The starting design was an 80-residue helical minibinder, modelled with its first two helices lying against a bacterial SRPBCC family protein.

Target sequence: MIHVDYSTIIPAPIASVWSIVADFNGLPNWHPAATESYIEDGKHNGEVGCIRNFALSDGSGRVRETLLAISQIDHSLTYDMLDAPLPFIDYVAIMSFQAITDRDETFARWVADFKAGDGRDDHWQAFVRDEVFAGGFKALEKAIRS

Starting binder: SEEEIEEEIEELLEEKLEFALKGIAESEDMLENFLAFFEGLEKTVKIRIKKKPERAKLYLNAFKKVKKKGYKEFEEIQKQ

Predicted starting complex, target first:
């Protein structure tokens, strides 16, 4: 079982951060890995059980992820990975945000647990930590300002 | 300032380009994947313009700059 737990400070108010992240189908608007996304089967964006289907930026294929939980009060969301051109098995992840009130900034945390079907655990742990989570939060900061 | 906003947009689009080129460089169909990336990036820019039409020029200018940079970088990758 591979575990990733990445955290950082985003120098922006939590309301600004959450308004972008809470838009489940809006992943292409901020995350570098996604170029186009839609919600499957006509479900409402942000409805628990909806599935986002998005194209990876490198052209390797599409990813399908189910929204498992979302809390507007806790500023958190949980999702899985139903299908992807990645050898991930039993992937579940949580994004969560907490206000740092003395600076009007945001503590951001992204946690995932999964197995690598090809046995390349260290490779995929580093990929998820560095390219997906760290790279995603860095790009989110820029998306907030643009 | 508009210059600062355009620079932030450019950096956001560059992050997408950098992520994509890493995977494209390892792919069997590099040209097809590279062209598909910019097709997708244009869709992202159109969505942003819909949400903030007053910034349309800034988004389009940033897109043009990133496209020019991306084609230069892709040419270098193909030479390797």
């Amino acid at each position: 079982m591979i575990h990733v737990d990445y955290s950082t400070i985003i120098p922006a108010p939590i309301a600004s951060v959450w308004s972008i992240v809470a838009d489940f189908n809006g992943l292409p608007n901020w995350h570098p890995a996604a170029t186009e996304s839609y919600i499957e089967d006509g479900k409402h964006n942000g409805e628990v059980g909806c599935i986002r289907n998005f194209a990876l930026s490198d052209g390797s294929g599409r990813v399908r992820e189910t929204l498992l939980a979302i809390s507007q009060i806790d500023h958190s969301l949980t999702y899985d990975m139903l299908d992807a051109p990645l050898p991930f098995i039993d992937y579940v992840a949580i994004m969560s945000f907490q206000a740092i009130t003395d600076r009007d900034e945001t503590f951001a945390r992204w946690v995932a647990d999964f197995k690598a079907g090809d046995g390349r655990d260290d490779h995929w742990q580093a990929f998820v930590r560095d390219e997906v989570f760290a790279g995603g939060f860095k790009a989110l900061e820029k998306a907030i300002r643009s | 300032s508009e210059e600062e906003i355009e620079e932030e947009i450019e950096e956001l689009l560059e992050e997408k380009l950098e992520f994509a080129l890493k995977g494209i460089a390892e792919s069997e169909d590099m040209l097809e994947n590279f062209l598909a990336f910019f097709e997708g990036l244009e869709k992202t820019v159109k969505i942003r313009i819909k949400k903030k039409p007053e910034r349309a020029k800034l988004y389009l200018n940033a897109f043009k700059k990133v496209k020019k940079k991306g084609y230069k970088e892709f040419e270098e990758i193909q030479k390797q």

On binder helix 1, Glu8, Glu11, Leu12 and Glu15 faced the target helix carrying Lys142 and Arg145, while Lys16 and Phe19 met the target loop around Pro32. On helix 2, Phe37 rested against target Thr35 and Ser57, and Thr44 and Arg48 hydrogen-bonded to the target backbone. All structures and outcomes here came from computation, and no affinity was measured. Each trial placed substitutions in the best binder so far, called the reference.

Trial 1 was p.Phe19Leu, replacing a helix 1 ring that lay against target Pro32 and Ala33. Note on this substitution: predicted binding went down, and the reference stayed. The variant could not be placed reliably on the target. Leucine may have been too small to cover the loop as the aromatic ring had.

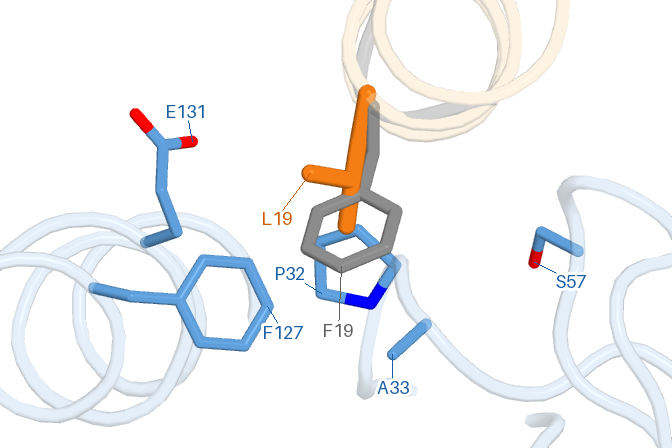
p.Phe19Leu overlaid on the reference pose near target Pro32, Ala33 and Phe127, with the old side chain gray, the new one orange and target residues blue. Each close-up shows one of several predicted models, with close polar atoms joined by dashes; some don't hold up in repeat predictions, and the text doesn't count them.

Trial 2 was p.Glu15Asp/p.Ala36Lys. Glu15 had formed a salt bridge with target Lys142, while Ala36 on helix 2 had no consistent partner. Per the model, binding moved sharply upward, and the variant became the reference. Asp15 kept the bridge and also touched target Pro32, Lys36 grazed target Gly59, and binder Lys43 now met target Glu36. The shorter acid may have fitted better between helix and loop, though neither substitution was tested alone.

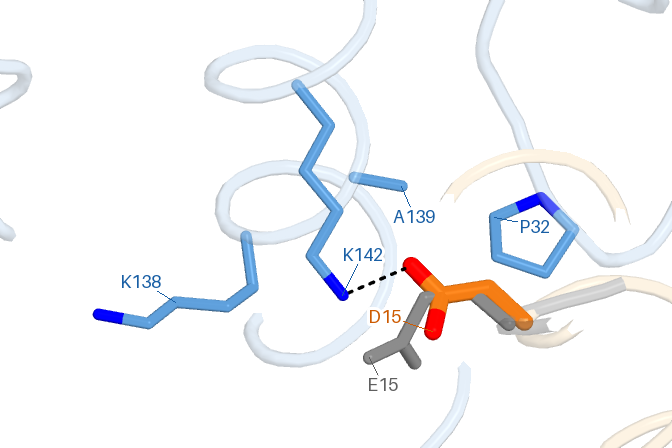
p.Glu15Asp beside target Pro32 and Lys142.

Trial 3 was p.Glu8Asn/p.Gly40Tyr. Glu8 had paired with the charge of target Arg145, and Gly40 on helix 2 had just brushed target Thr35. With this variant, binding was expected to decrease, so it was dropped. Asn8 touched target Arg145 and Ser146 without a salt bridge, and Tyr40 covered target Thr35, Glu36 and Ala55. Despite new helix 1 contacts, binder Lys43 lost target Glu36 and Lys51 lost its bridge to target Asp23, suggesting that the ring displaced helix 2.

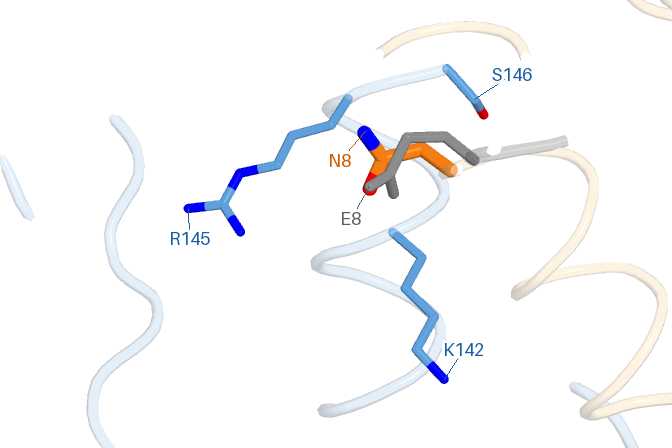
p.Glu8Asn near target Lys142, Arg145 and Ser146.

Trial 4, p.Phe37Thr/p.Gly40Asn, changed the ring lying on target Thr35 and Ser57 and the glycine next to that threonine. The pair greatly weakened predicted binding and was not kept. Thr37 hydrogen-bonded to the target Ser57 backbone and Asn40 touched target Thr35, but binder Leu12 lost target Ala139 and Ala143, and the Lys51 bridge broke. Polar contacts apparently could not replace the ring, or position 40 had little room to spare.

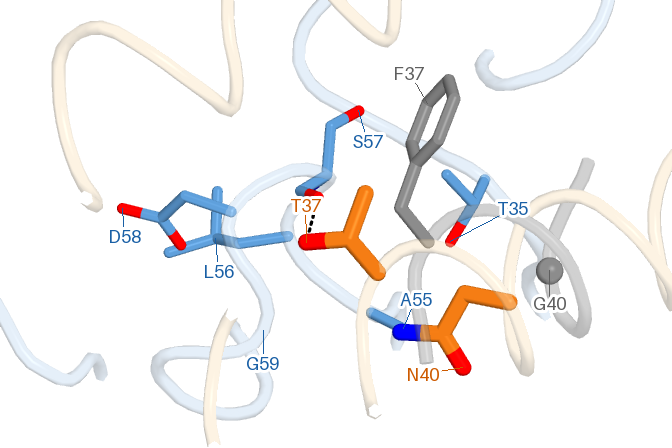
p.Phe37Thr/p.Gly40Asn with target Thr35 and Ala55 through Gly59.

Trial 5 was p.Leu12Tyr/p.Lys43Asn. Leu12 had nestled against target Ala139, Lys142 and Ala143, and Lys43 against target Glu36. Compared with the reference, the pair produced far looser computed binding and was discarded. No dependable pose emerged. Tyrosine may have been too bulky for the space over the two alanines, although removing a positive charge near the glutamate could also have mattered.

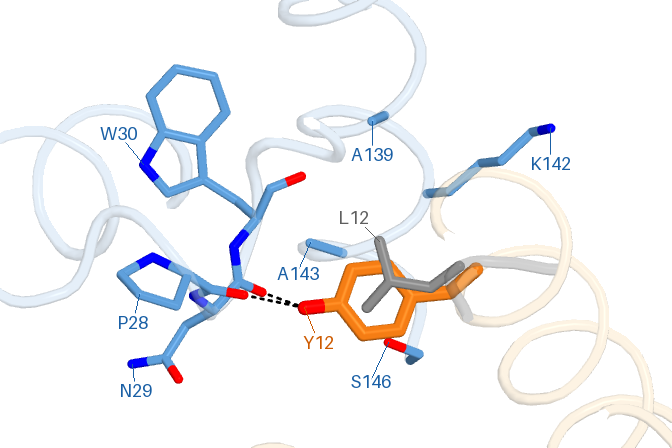
p.Leu12Tyr among target Trp30, Ala139, Lys142 and Ala143.

Trial 6 was p.Asp15Glu/p.Ala20Tyr. Asp15 had contacted target Pro32 and Lys142, and Ala20, farther along helix 1, had touched target Ser57. My read of the prediction: probably a large loss in affinity, so the reference held. The variant had no trustworthy placement. Undoing the aspartate may have surrendered the earlier gain, and tyrosine may have crowded the target loop.

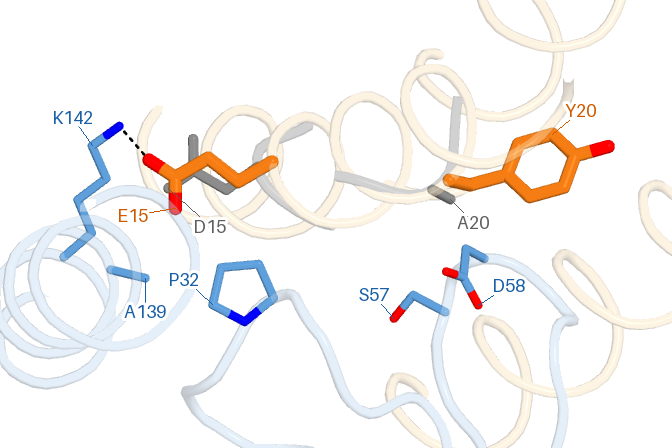
p.Asp15Glu/p.Ala20Tyr with target Pro32, Ser57, Asp58 and Lys142.

Trial 7 was p.Lys22Phe/p.Lys36Gln. Lys22 on helix 1 had bridged to target Glu131, while Lys36 had only skimmed target Gly59. Note on this pair: modelled binding went down steeply, and neither substitution was retained. The pose was too uncertain to assign contacts. Phenylalanine cannot form a salt bridge, which offered a plausible cause, but the share due to Gln36 was unknown.

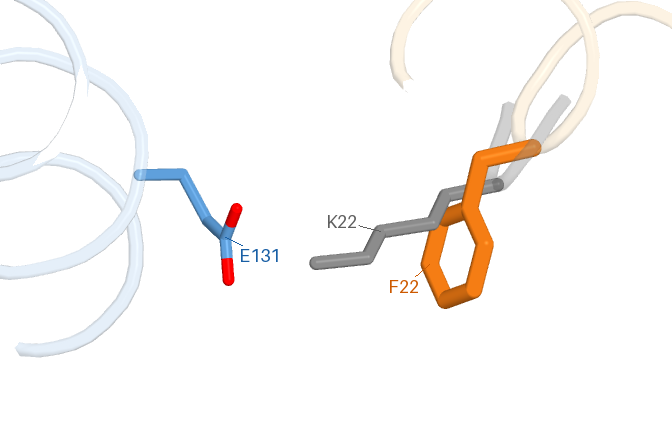
p.Lys22Phe opposite target Glu131.

Trial 8, p.Asn33His, altered a helix 2 residue resting on target Gly59. Per the model, binding moved neither up nor down to any clear degree, and Asn33 stayed. His33 hydrogen-bonded to the backbone of target Asp58 and Gly59 and reached target Ser60. These additions brought no evident benefit, perhaps because bonds to an exposed loop merely replace bonds to water.

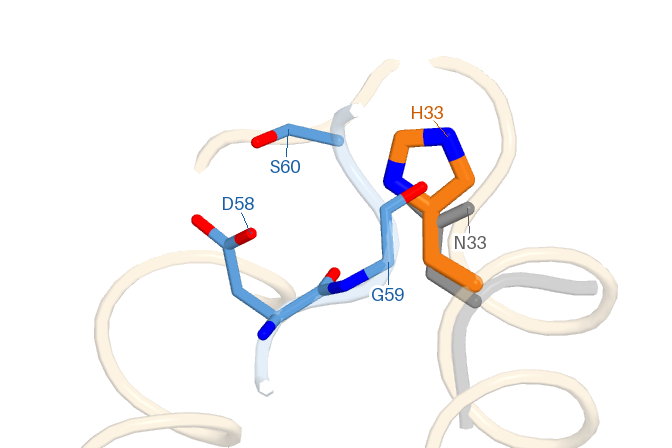
p.Asn33His beside target Asp58, Gly59 and Ser60.

Trial 9 was p.Glu11Asn/p.Thr44Asn. Glu11 had leaned on target Lys142, and Thr44 had hydrogen-bonded to the target Thr35 backbone. Once both were replaced, binding was expected to decrease markedly, leaving the reference in place. Asn11 scarcely reached the lysine, Asn44 bonded to the target Pro28 backbone instead, and binder Arg48 lost a hydrogen bond to target Ser146. Either the rearranged bonding or the missing acid beside the lysine could have been responsible.

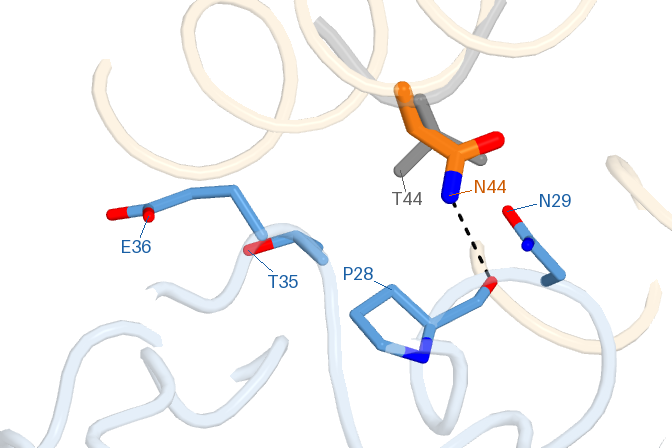
p.Thr44Asn near target Pro28, Asn29 and Thr35.

Trial 10, p.Asn33Ser/p.Phe37Ile, replaced the asparagine on target Gly59 and the ring on target Thr35 and Ser57. The pair weakened computed binding severely and was set aside. No convincing bound arrangement was found. Since position 33 had tolerated histidine, and trial 4 had also removed Phe37, loss of the ring seemed the likelier cause.

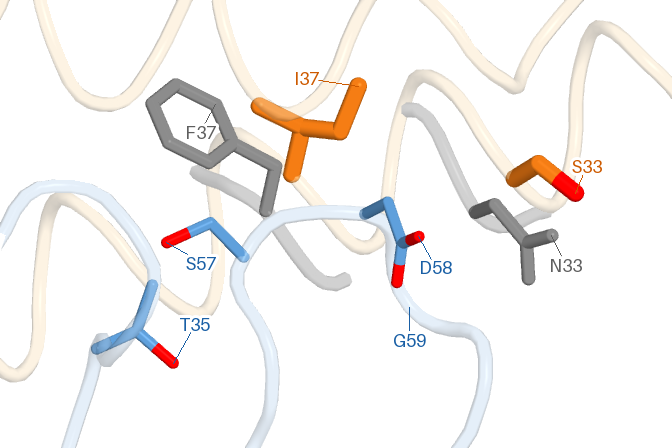
p.Asn33Ser/p.Phe37Ile with target Thr35, Ser57 and Gly59.

Trial 11 was p.Glu8Lys/p.Ala20Gly, affecting the salt bridge to target Arg145 and the methyl group on target Ser57. Against the reference, it produced much looser predicted binding and was dropped. Lys8 touched target Ser146 instead, Gly20 made only faint contact, and binder Glu11 and Leu12 lost some packing. Repulsion from the target's basic helix was a possible cause, as was glycine's tendency to destabilize helices.

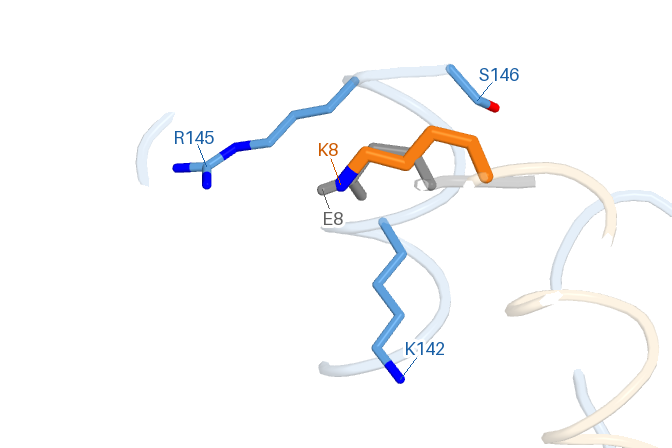
p.Glu8Lys near target Lys142, Arg145 and Ser146.

Trial 12 was p.Glu8Ile/p.Arg55Tyr. Glu8 had bridged to target Arg145, and Arg55, in the loop after helix 2, had hydrogen-bonded to the target Ser146 backbone. My read of the prediction: probably a gain in affinity, and this became the reference. Ile8 lay against target Lys142 and Arg145, Tyr55 against target Ser146, and binder Arg48 gained packing with target Asn29. Nonpolar contact with the long stems of the basic side chains may have offset the lost bridge, but the credit belonged to the pair.

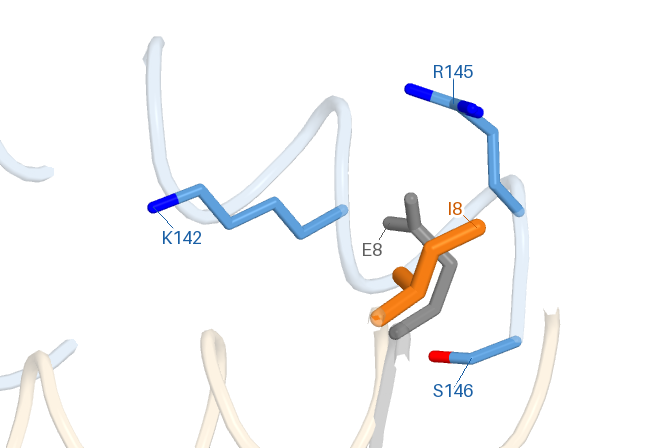
p.Glu8Ile near target Lys142, Arg145 and Ser146.

Trial 13, p.Ile47Asn, changed a helix 2 residue that only grazed target Asn29. Note on this substitution: predicted binding went up, and Asn47 was carried forward in the new reference. Its contact remained just as marginal, while binder Lys36 settled onto target Gly59. The contacts did not really explain the gain, though a polar side chain may have suited this edge of the interface.

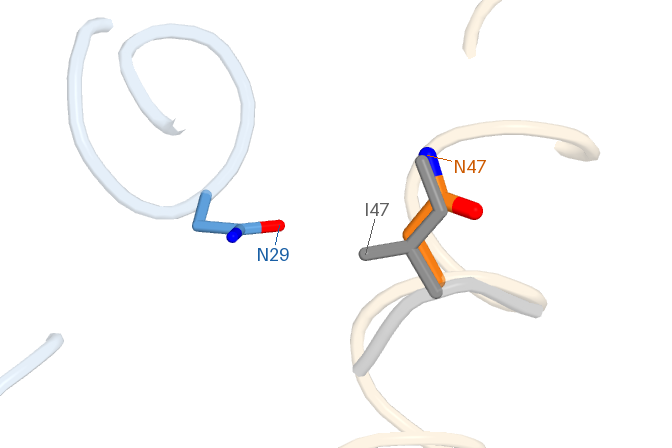
p.Ile47Asn beside target Asn29.

Trial 14 was p.Ile8Glu/p.Arg48Gln. Ile8 had touched target Lys142 and Arg145, and Arg48 had linked target Asn29 and Ser146 through hydrogen bonds. Per the model, binding moved far downward, so the reference stood. The variant's position on the target was unresolved. Earlier designs had been placed well with Glu8, so I suspected mainly the shorter, uncharged glutamine, which might not span the same gap.

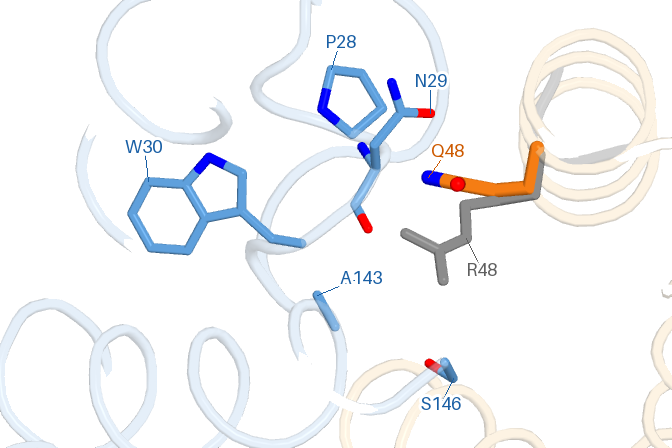
p.Arg48Gln overlaid on the reference pose near target Asn29, Trp30 and Ser146.

Trial 15, p.Phe19Trp, exchanged the ring that by then touched target Pro32, Ala33 and Phe127. It left modelled binding essentially unchanged, and Phe19 was retained. Trp19 met the same partners, while binder Lys36 lost its packing on target Gly59. Taken with trial 1, this suggested that an aromatic face mattered and extra size added little.

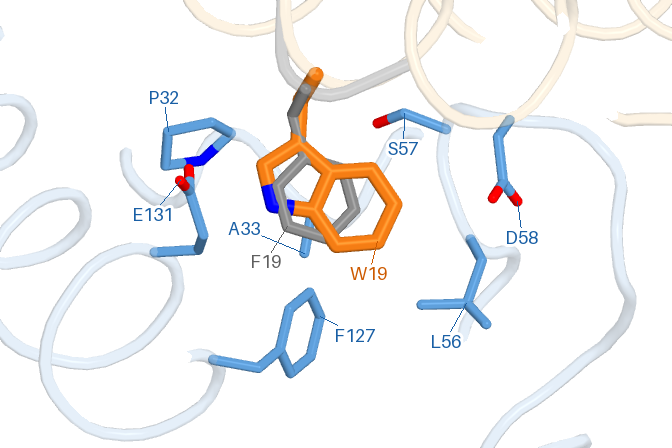
p.Phe19Trp with target Pro32, Ala33 and Phe127.

Trial 16 was p.Leu12Glu/p.Asn33Asp. Leu12 had contacted target Ala139, Lys142 and Ala143, and Asn33 had contacted target Gly59. The pair produced roughly equivalent predicted binding and was not adopted. Glu12 gave up target Ala139 but hydrogen-bonded to target Ser146, which binder Ile9 no longer touched, and Asp33 kept the glycine contact. The new bond and nearby positive charge may have compensated for the lost packing.

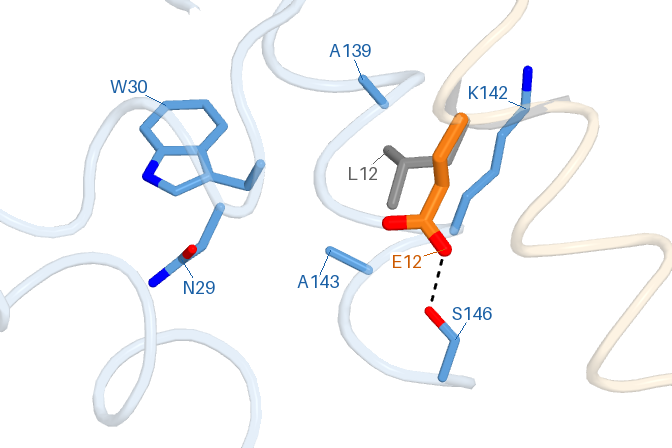
p.Leu12Glu among target Ala139, Lys142, Ala143 and Ser146.

The best design overall came from trial 13 and carried p.Glu8Ile/p.Glu15Asp/p.Ala36Lys/p.Ile47Asn/p.Arg55Tyr. Its interface was modelled with confidence, and its predicted binding was far better than that of the start.

Final binder: SEEEIEEIIEELLEDKLEFALKGIAESEDMLENFLKFFEGLEKTVKNRIKKKPEYAKLYLNAFKKVKKKGYKEFEEIQKQ

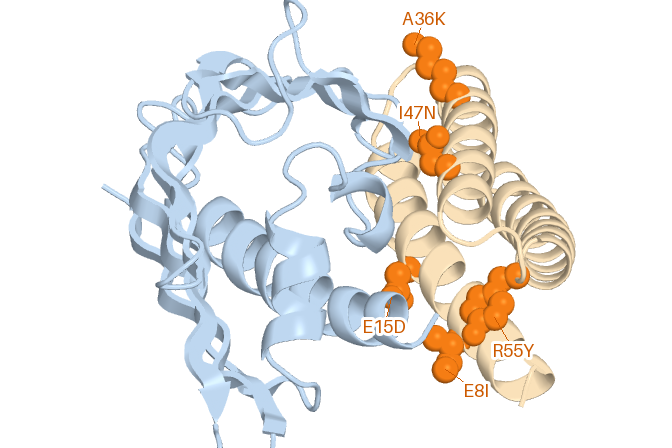
The whole final complex, with the target pale blue, the binder pale orange and side chains differing from the start as orange spheres.

On binder helix 1, the predictions favored nonpolar Ile8 and acidic Glu11 and Asp15 around the target's basic helix, a medium-sized residue at 12, and an aromatic ring at 19 over target Pro32. They also favored keeping small Ala20, and Lys22 opposite target Glu131. Binder Lys16 bonded to the target backbone but was never varied. On helix 2 and the following loop, they favored aromatic Phe37, the hydrogen-bonding Thr44 and Arg48, and polar Asn47, with Lys36 and Tyr55 retained from improving pairs. Position 33 appeared tolerant.

The changes to avoid, by these predictions, were removing the rings at 19 or 37, placing bulky rings at 12 or 20, enlarging Gly40, putting a positive charge at 8, and shortening Arg48. Apart from position 19, those warnings rested on paired substitutions and so remained inferences.